Substitutions in a nanobody against an EFTu/EF1A C-terminal domain-containing protein

The target was the translation elongation factor EFTu/EF1A C-terminal domain-containing protein from Strongyloidea.

Target sequence: MKGLGMWMGHIGAVHVTNQIKTELYLLSQEENGRKIGIRSGFTDKLFCSTWDQVARFEIAQELLMPGEHAPATVTLMRNMPFKVGIPFTLRDGGTKQTIARGIVSELLEPVTVEKYNLKKATHHDD

Starting nanobody, numbered sequentially along the chain: QVQLQESGGGLVQAGGSLRLSCAASGRTRSIIAMGWFRQAPGKEREFVAAIHLIFGSTKYVDSVKGRFTISRDNSKNTVYLEMNSLKPEDTAVYYCGASTDLDPDLYDESDYDYWGQGTQVTVSS

A model of the two together, with the target as the first chain:
């Protein structure tokens, strides 16, 4: 309950950030998932805890097919509370069906996202 | 405080192509997403396509996938809808929308804060 300093958010506790590492599982077609795979730059609505937000995915492999899993880095527009090990789902904006599930594996430092220039989640003022 | 101006509509025969443009002016740096919706006579406005201007992703309604392409110019103040293989069912007034919501639902017209006046697209059989 009392703050002790800035560190309190990193080990086993909630930390506020807009960038995380995850292990992402793309639902198979038999699970009513997508018919085709996804690549880095893919976005859809991420649901976690009591909130949701559009998320952009950078996937550790070229193509993630339905029924596969891979490490992925997630970037959000706004900082949100995360904790290592919490689950999330990804929902297709058109069909509103769950298309992926994942687990947060690592919390990263927040990044500034800028209109027209989010190749590596860099600051806009450059 | 954003104004949107559509252009490029018109009459075209089935199978033809049109390119719609939407130019944004005013406080355009606040725009997070832009999209196209259409309304046929007697029907509700429906989502067609949208682009997230920060993340760069695009989304389409199933009926236009493979035929329509949404894109933006380098300044990101103008969005285009390239419409190919047009069908009579595509006949509608096409509206450009812009969202300043930091987390817009690209498919939901209520998340778009600014709208253009619309441009008529008529596809004859």

All structures and effects here come from computational prediction, and none has been confirmed by experiment.

The first variant, Y107->E in the nanobody's CDR3, ranked far lower than the starting design, which served as the reference. The tyrosine had rested on target loop residues G93 and G94, and with glutamate the complex could not be modelled reliably. Glycines leave their backbone exposed, a surface that probably suits a flat ring better than a flexible, charged side chain.

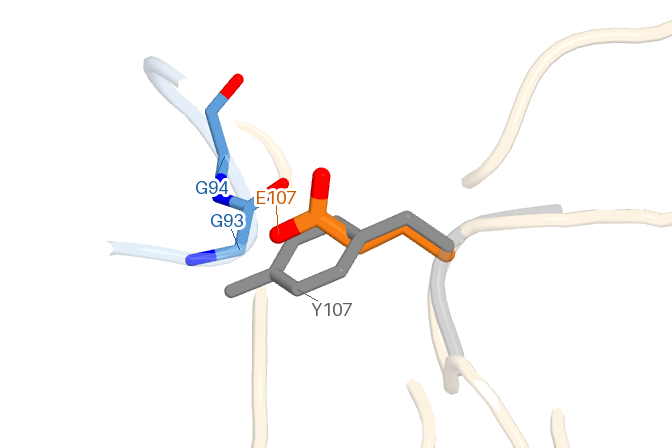
Y107->E laid onto the earlier pose near target G93 and G94, with the old side chain gray, the new one orange and target residues blue. Throughout, dashed lines are the polar contacts of just the one model drawn; some don't hold up in repeat predictions, and the text doesn't count them.

K59->S + L102->F was predicted to weaken binding greatly. In CDR2, K59 had formed a salt bridge with target D44 and a hydrogen bond to the backbone of target T43, while L102 in CDR3 lay against target R78. No dependable pose emerged. Serine lacks lysine's reach and charge, and phenylalanine adds bulk, so either could have been responsible.

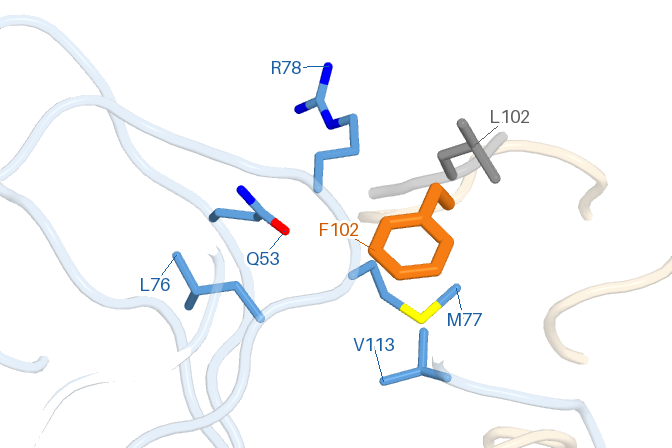
L102->F laid onto the earlier pose, with target Q53, M77 and R78.

With I54->L + L102->I, predicted binding was essentially unchanged, and the reference stayed. Position 54 in CDR2 kept target M77 and E114 but traded K115 for V113, and I102 added target M77 to its R78 contact. Exchanging these hydrophobic isomers seemed merely to redistribute the packing.

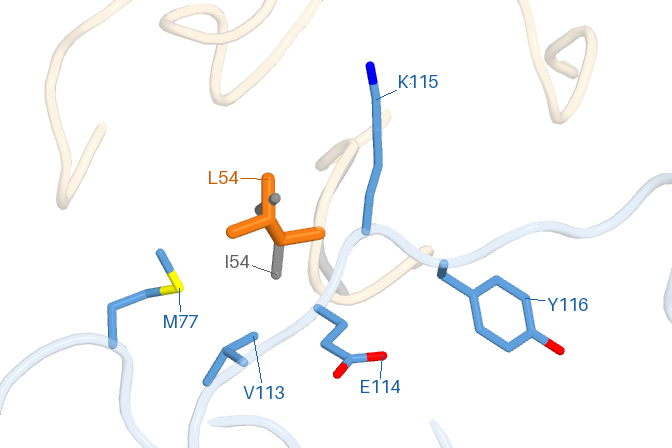
I54->L beside target M77, V113, E114 and K115.

I54->P ranked higher and became the reference. Proline kept the contacts with target M77 and K115 and gave up E114. Its neighbour F55 gained target A55 and V113, and nanobody T58 reached target T122. Proline restricts the backbone, and it may have held CDR2 in a shape that seated the phenylalanine better.

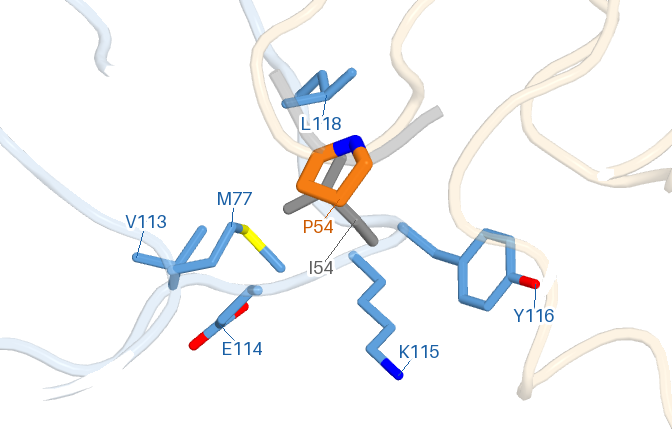
I54->P with target M77, V113, E114 and K115.

S30->F + Y107->F was predicted to be harmless but no improvement, and was not kept. S30 in CDR1 had only grazed target K115, and F30 found no steady partner. F107 covered target G93 and G94 as tyrosine had, suggesting that the hydroxyl was dispensable. Nanobody T58 and K65 lost contacts with the target's C-terminal tail at no evident net cost.

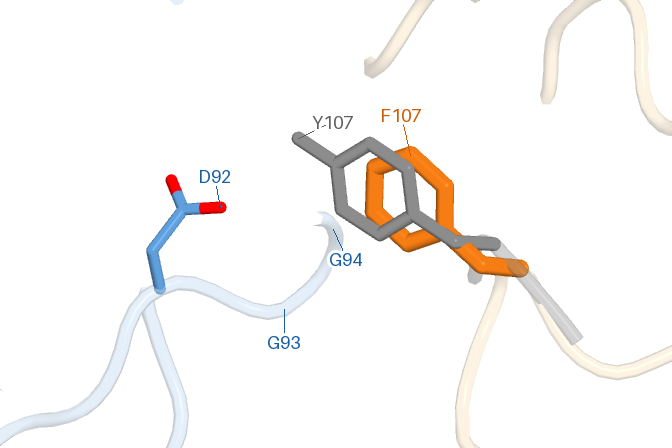
Y107->F beside target D92, G93 and G94.

D103->Y in CDR3 made a much poorer predicted binder. The aspartate had formed a salt bridge with target K45, touched Q53 and hydrogen-bonded to the V54 backbone, although it sat near the like charge of target D52. The tyrosine variant could not be placed with confidence, perhaps because its ring was too large for this polar site.

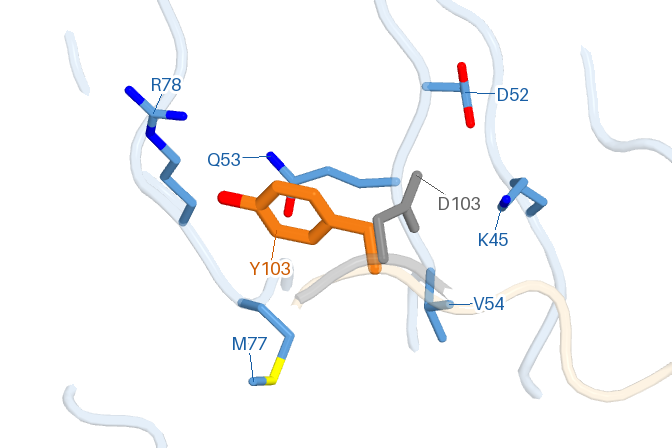
D103->Y among target K45, D52, Q53 and V54.

Predicted binding fell sharply with F55->W + D105->P. F55 had nestled among target T43, V54, A55, R56, T75, L76, M77 and V113, and D105 in CDR3 had paired with target K96. The resulting pose was uncertain. Tryptophan may have overfilled the pocket, while proline removed a charge and constrained the loop, but the effects could not be separated.

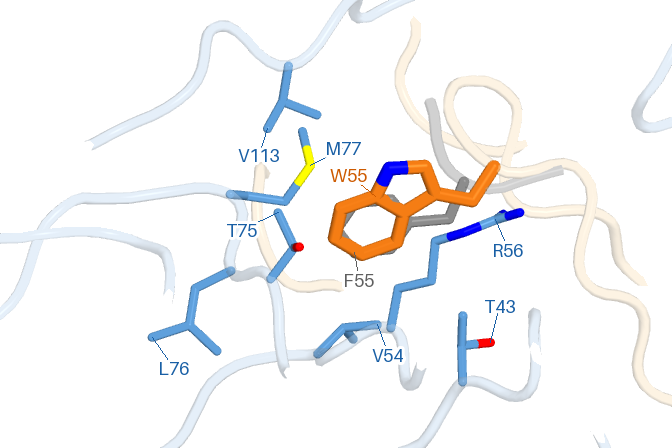
F55->W surrounded by target T43, V54, R56, T75 and M77.

Y107->A ranked far below the reference and gave no trustworthy pose. A methyl group could hardly replace the ring over target G93 and G94. Since alanine brings no charge, loss of the ring itself looked sufficient to do the damage.

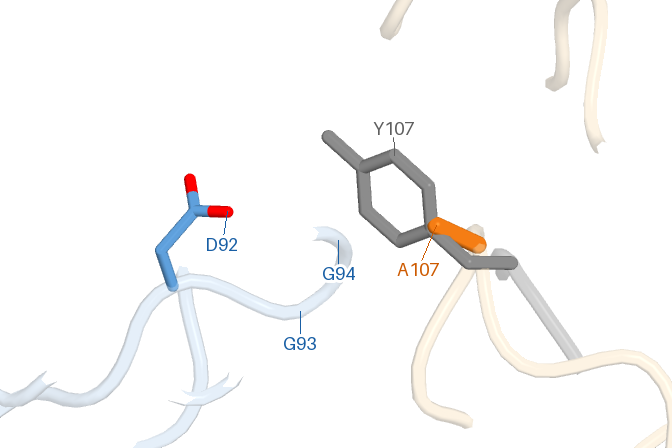
Y107->A near target D92, G93 and G94.

S57->A in CDR2 improved predicted binding and was carried forward. Serine had touched target T43 and hydrogen-bonded to target D125, whereas alanine kept only the T43 contact. Nanobody D103 also stopped packing against target K45, though their salt bridge remained. These losses did not explain the gain, but a hydroxyl was apparently unnecessary here.

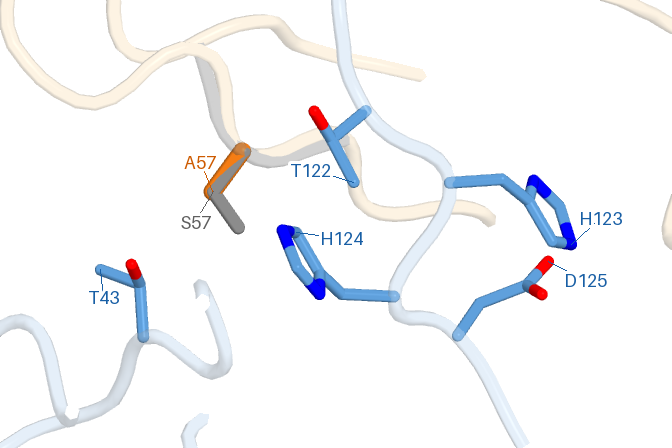
S57->A with target T43 and D125.

H52->V, also in CDR2, was predicted to be very harmful. The histidine had lain against target M77, and the valine variant had no convincing pose. A short, branched side chain may have failed to reach the methionine or to support the loop.

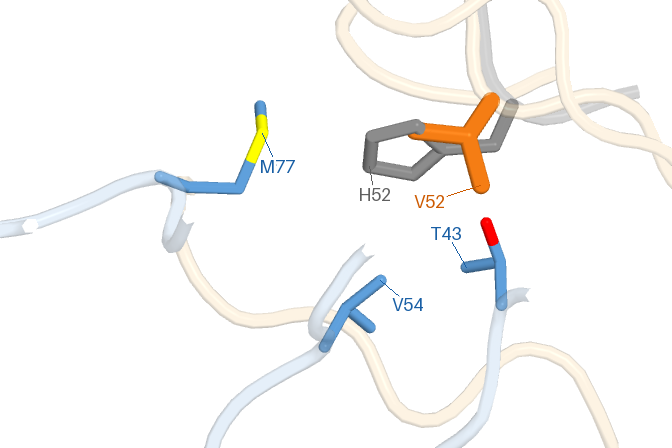
H52->V near target T43, V54 and M77.

D103->T + Y107->S likewise ranked much lower, with no reliable model of the complex. The pair removed both the carboxylate that engaged target K45 and V54 and the ring over target G93 and G94. Given the alanine result, the lost ring could have sufficed, so little could be concluded about threonine.

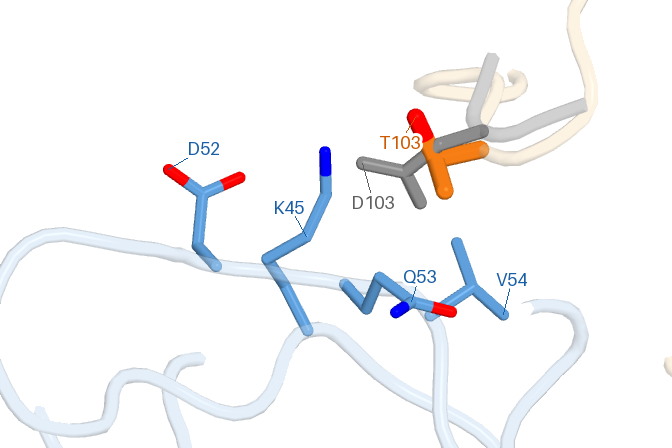
D103->T laid onto the earlier pose, with target K45, D52, Q53 and V54.

R29->I + K59->M reduced predicted binding, and the pose shifted. Position 29 in CDR1 moved from target Y116 to L118. Methionine, unable to make lysine's salt bridge to target D44 or its hydrogen bond to T43, only brushed the latter. Nanobody K65 and R72 also lost target D126 and L118, respectively. The missing amine was a plausible cause, though R29->I may have contributed.

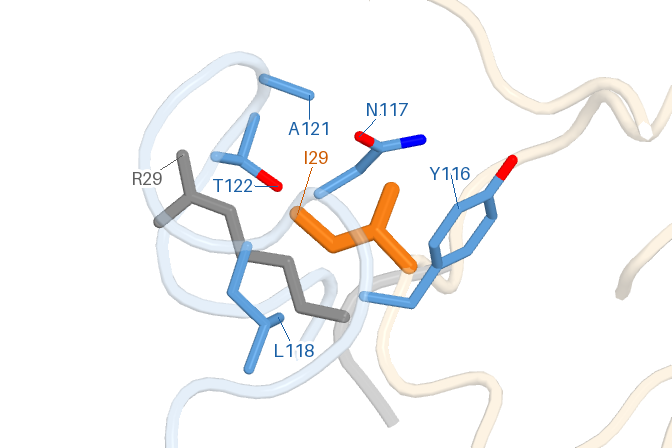
R29->I beside target Y116 and L118.

Y107->L was a far poorer predicted binder. Leucine held target G94 but not G93. Elsewhere, nanobody F55 lost target T43 and D103 lost its salt bridge to target K45, and new contacts with the target's tail did not compensate. Hydrophobicity without a flat face seemed insufficient.

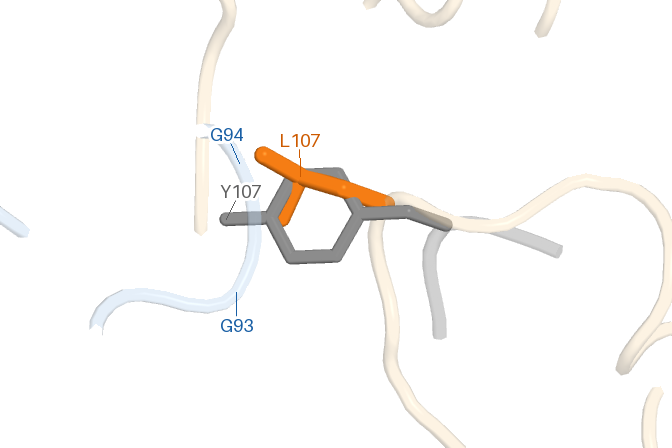
Y107->L against target G93 and G94.

L102->N + D103->N was predicted to strengthen binding greatly and became the reference. L102 had rested on target R78 and K115, whereas N102 only skimmed M77 and K115. N103 gave up the salt bridge to target K45 but packed against it and Q53, kept the hydrogen bond to the V54 backbone, and added hydrogen bonds to the side chain and backbone of target D52. An amide can donate hydrogen bonds where a carboxylate is repelled, which offered an attractive explanation, although neither substitution was tested alone.

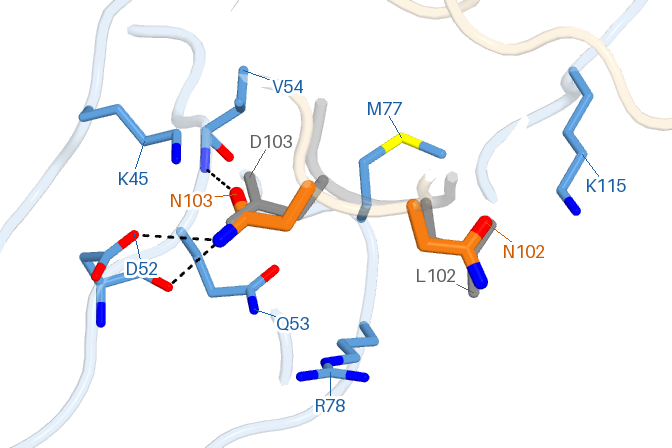
D103->N + L102->N with target K45, D52, Q53, V54, R78 and K115.

Y107->L, made on this new reference, again ranked far lower. Leucine once more touched target G94 without G93, and nanobody K65 lost its salt bridge to target D126. The asparagines had evidently not relieved the need for a ring.

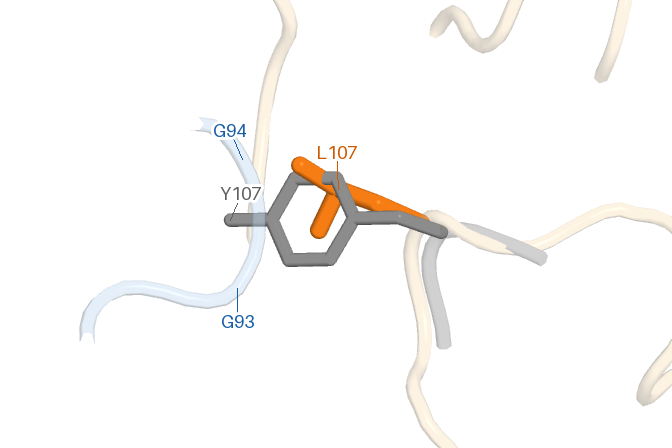
Y107->L in the asparagine-containing design, with target G93 and G94.

P54->V + N103->D strongly reduced predicted binding. Valine kept target M77 and K115 and added V113, while nanobody H52 lost target V54. Aspartate regained the salt bridge to target K45, but placed its charge beside target D52 again and lost the hydrogen bonds to it. This fitted a preference for the amide, though removing the proline may also have mattered.

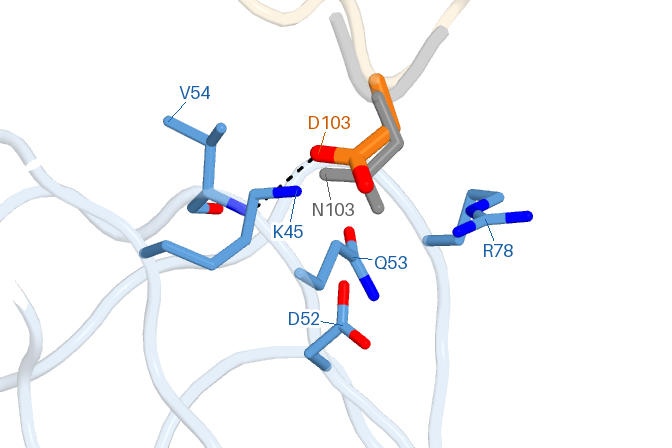
N103->D among target K45, D52, Q53 and V54.

F55->E + T58->Q was predicted to be severely harmful and left the pose undetermined. F55 had filled the pocket around target V54, L76 and M77, and T58 had hydrogen-bonded to the backbone of target H123. Burying a carboxylate in place of the ring would probably be costly, but glutamine's share was unknown.

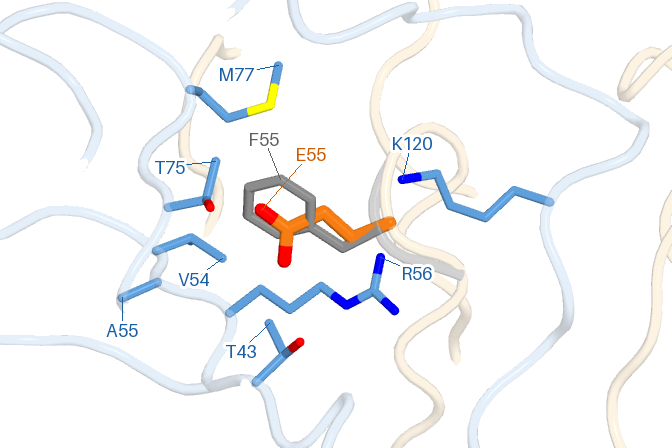
F55->E laid onto the earlier pose, with target T43, V54, R56, T75 and M77.

The best design carried I54->P + S57->A + L102->N + D103->N. It ranked far higher than the start, with a confidently predicted interface.

Final nanobody: QVQLQESGGGLVQAGGSLRLSCAASGRTRSIIAMGWFRQAPGKEREFVAAIHLPFGATKYVDSVKGRFTISRDNSKNTVYLEMNSLKPEDTAVYYCGASTDNNPDLYDESDYDYWGQGTQVTVSS

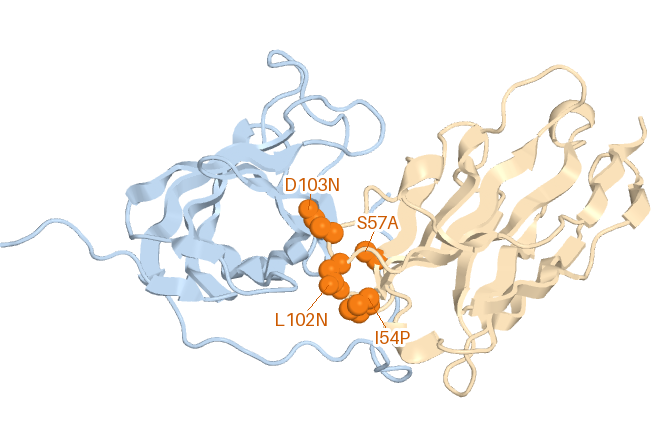
The final complex, with the target pale blue, the nanobody pale orange and side chains that differ from the start as orange spheres.

For this target, the predictions favored a CDR2 with histidine at 52 against target M77, proline at 54 and alanine at 57. Nanobody F55 occupied the pocket around target V54, L76 and M77, K59 paired with target D44, and T58 and K65 held the target's tail. Variants replacing F55 or K59 ranked lower, though always with a second substitution present.

In CDR3, the predictions favored an aromatic ring at 107 over target G93 and G94, and asparagines at 102 and 103, the latter hydrogen-bonding to target D52 and V54. Nanobody D105 kept its salt bridge to target K96. The choices they argued against were a small, aliphatic or acidic residue at 107, valine at 52, tyrosine at 103 and, less certainly, a negative charge beside target D52.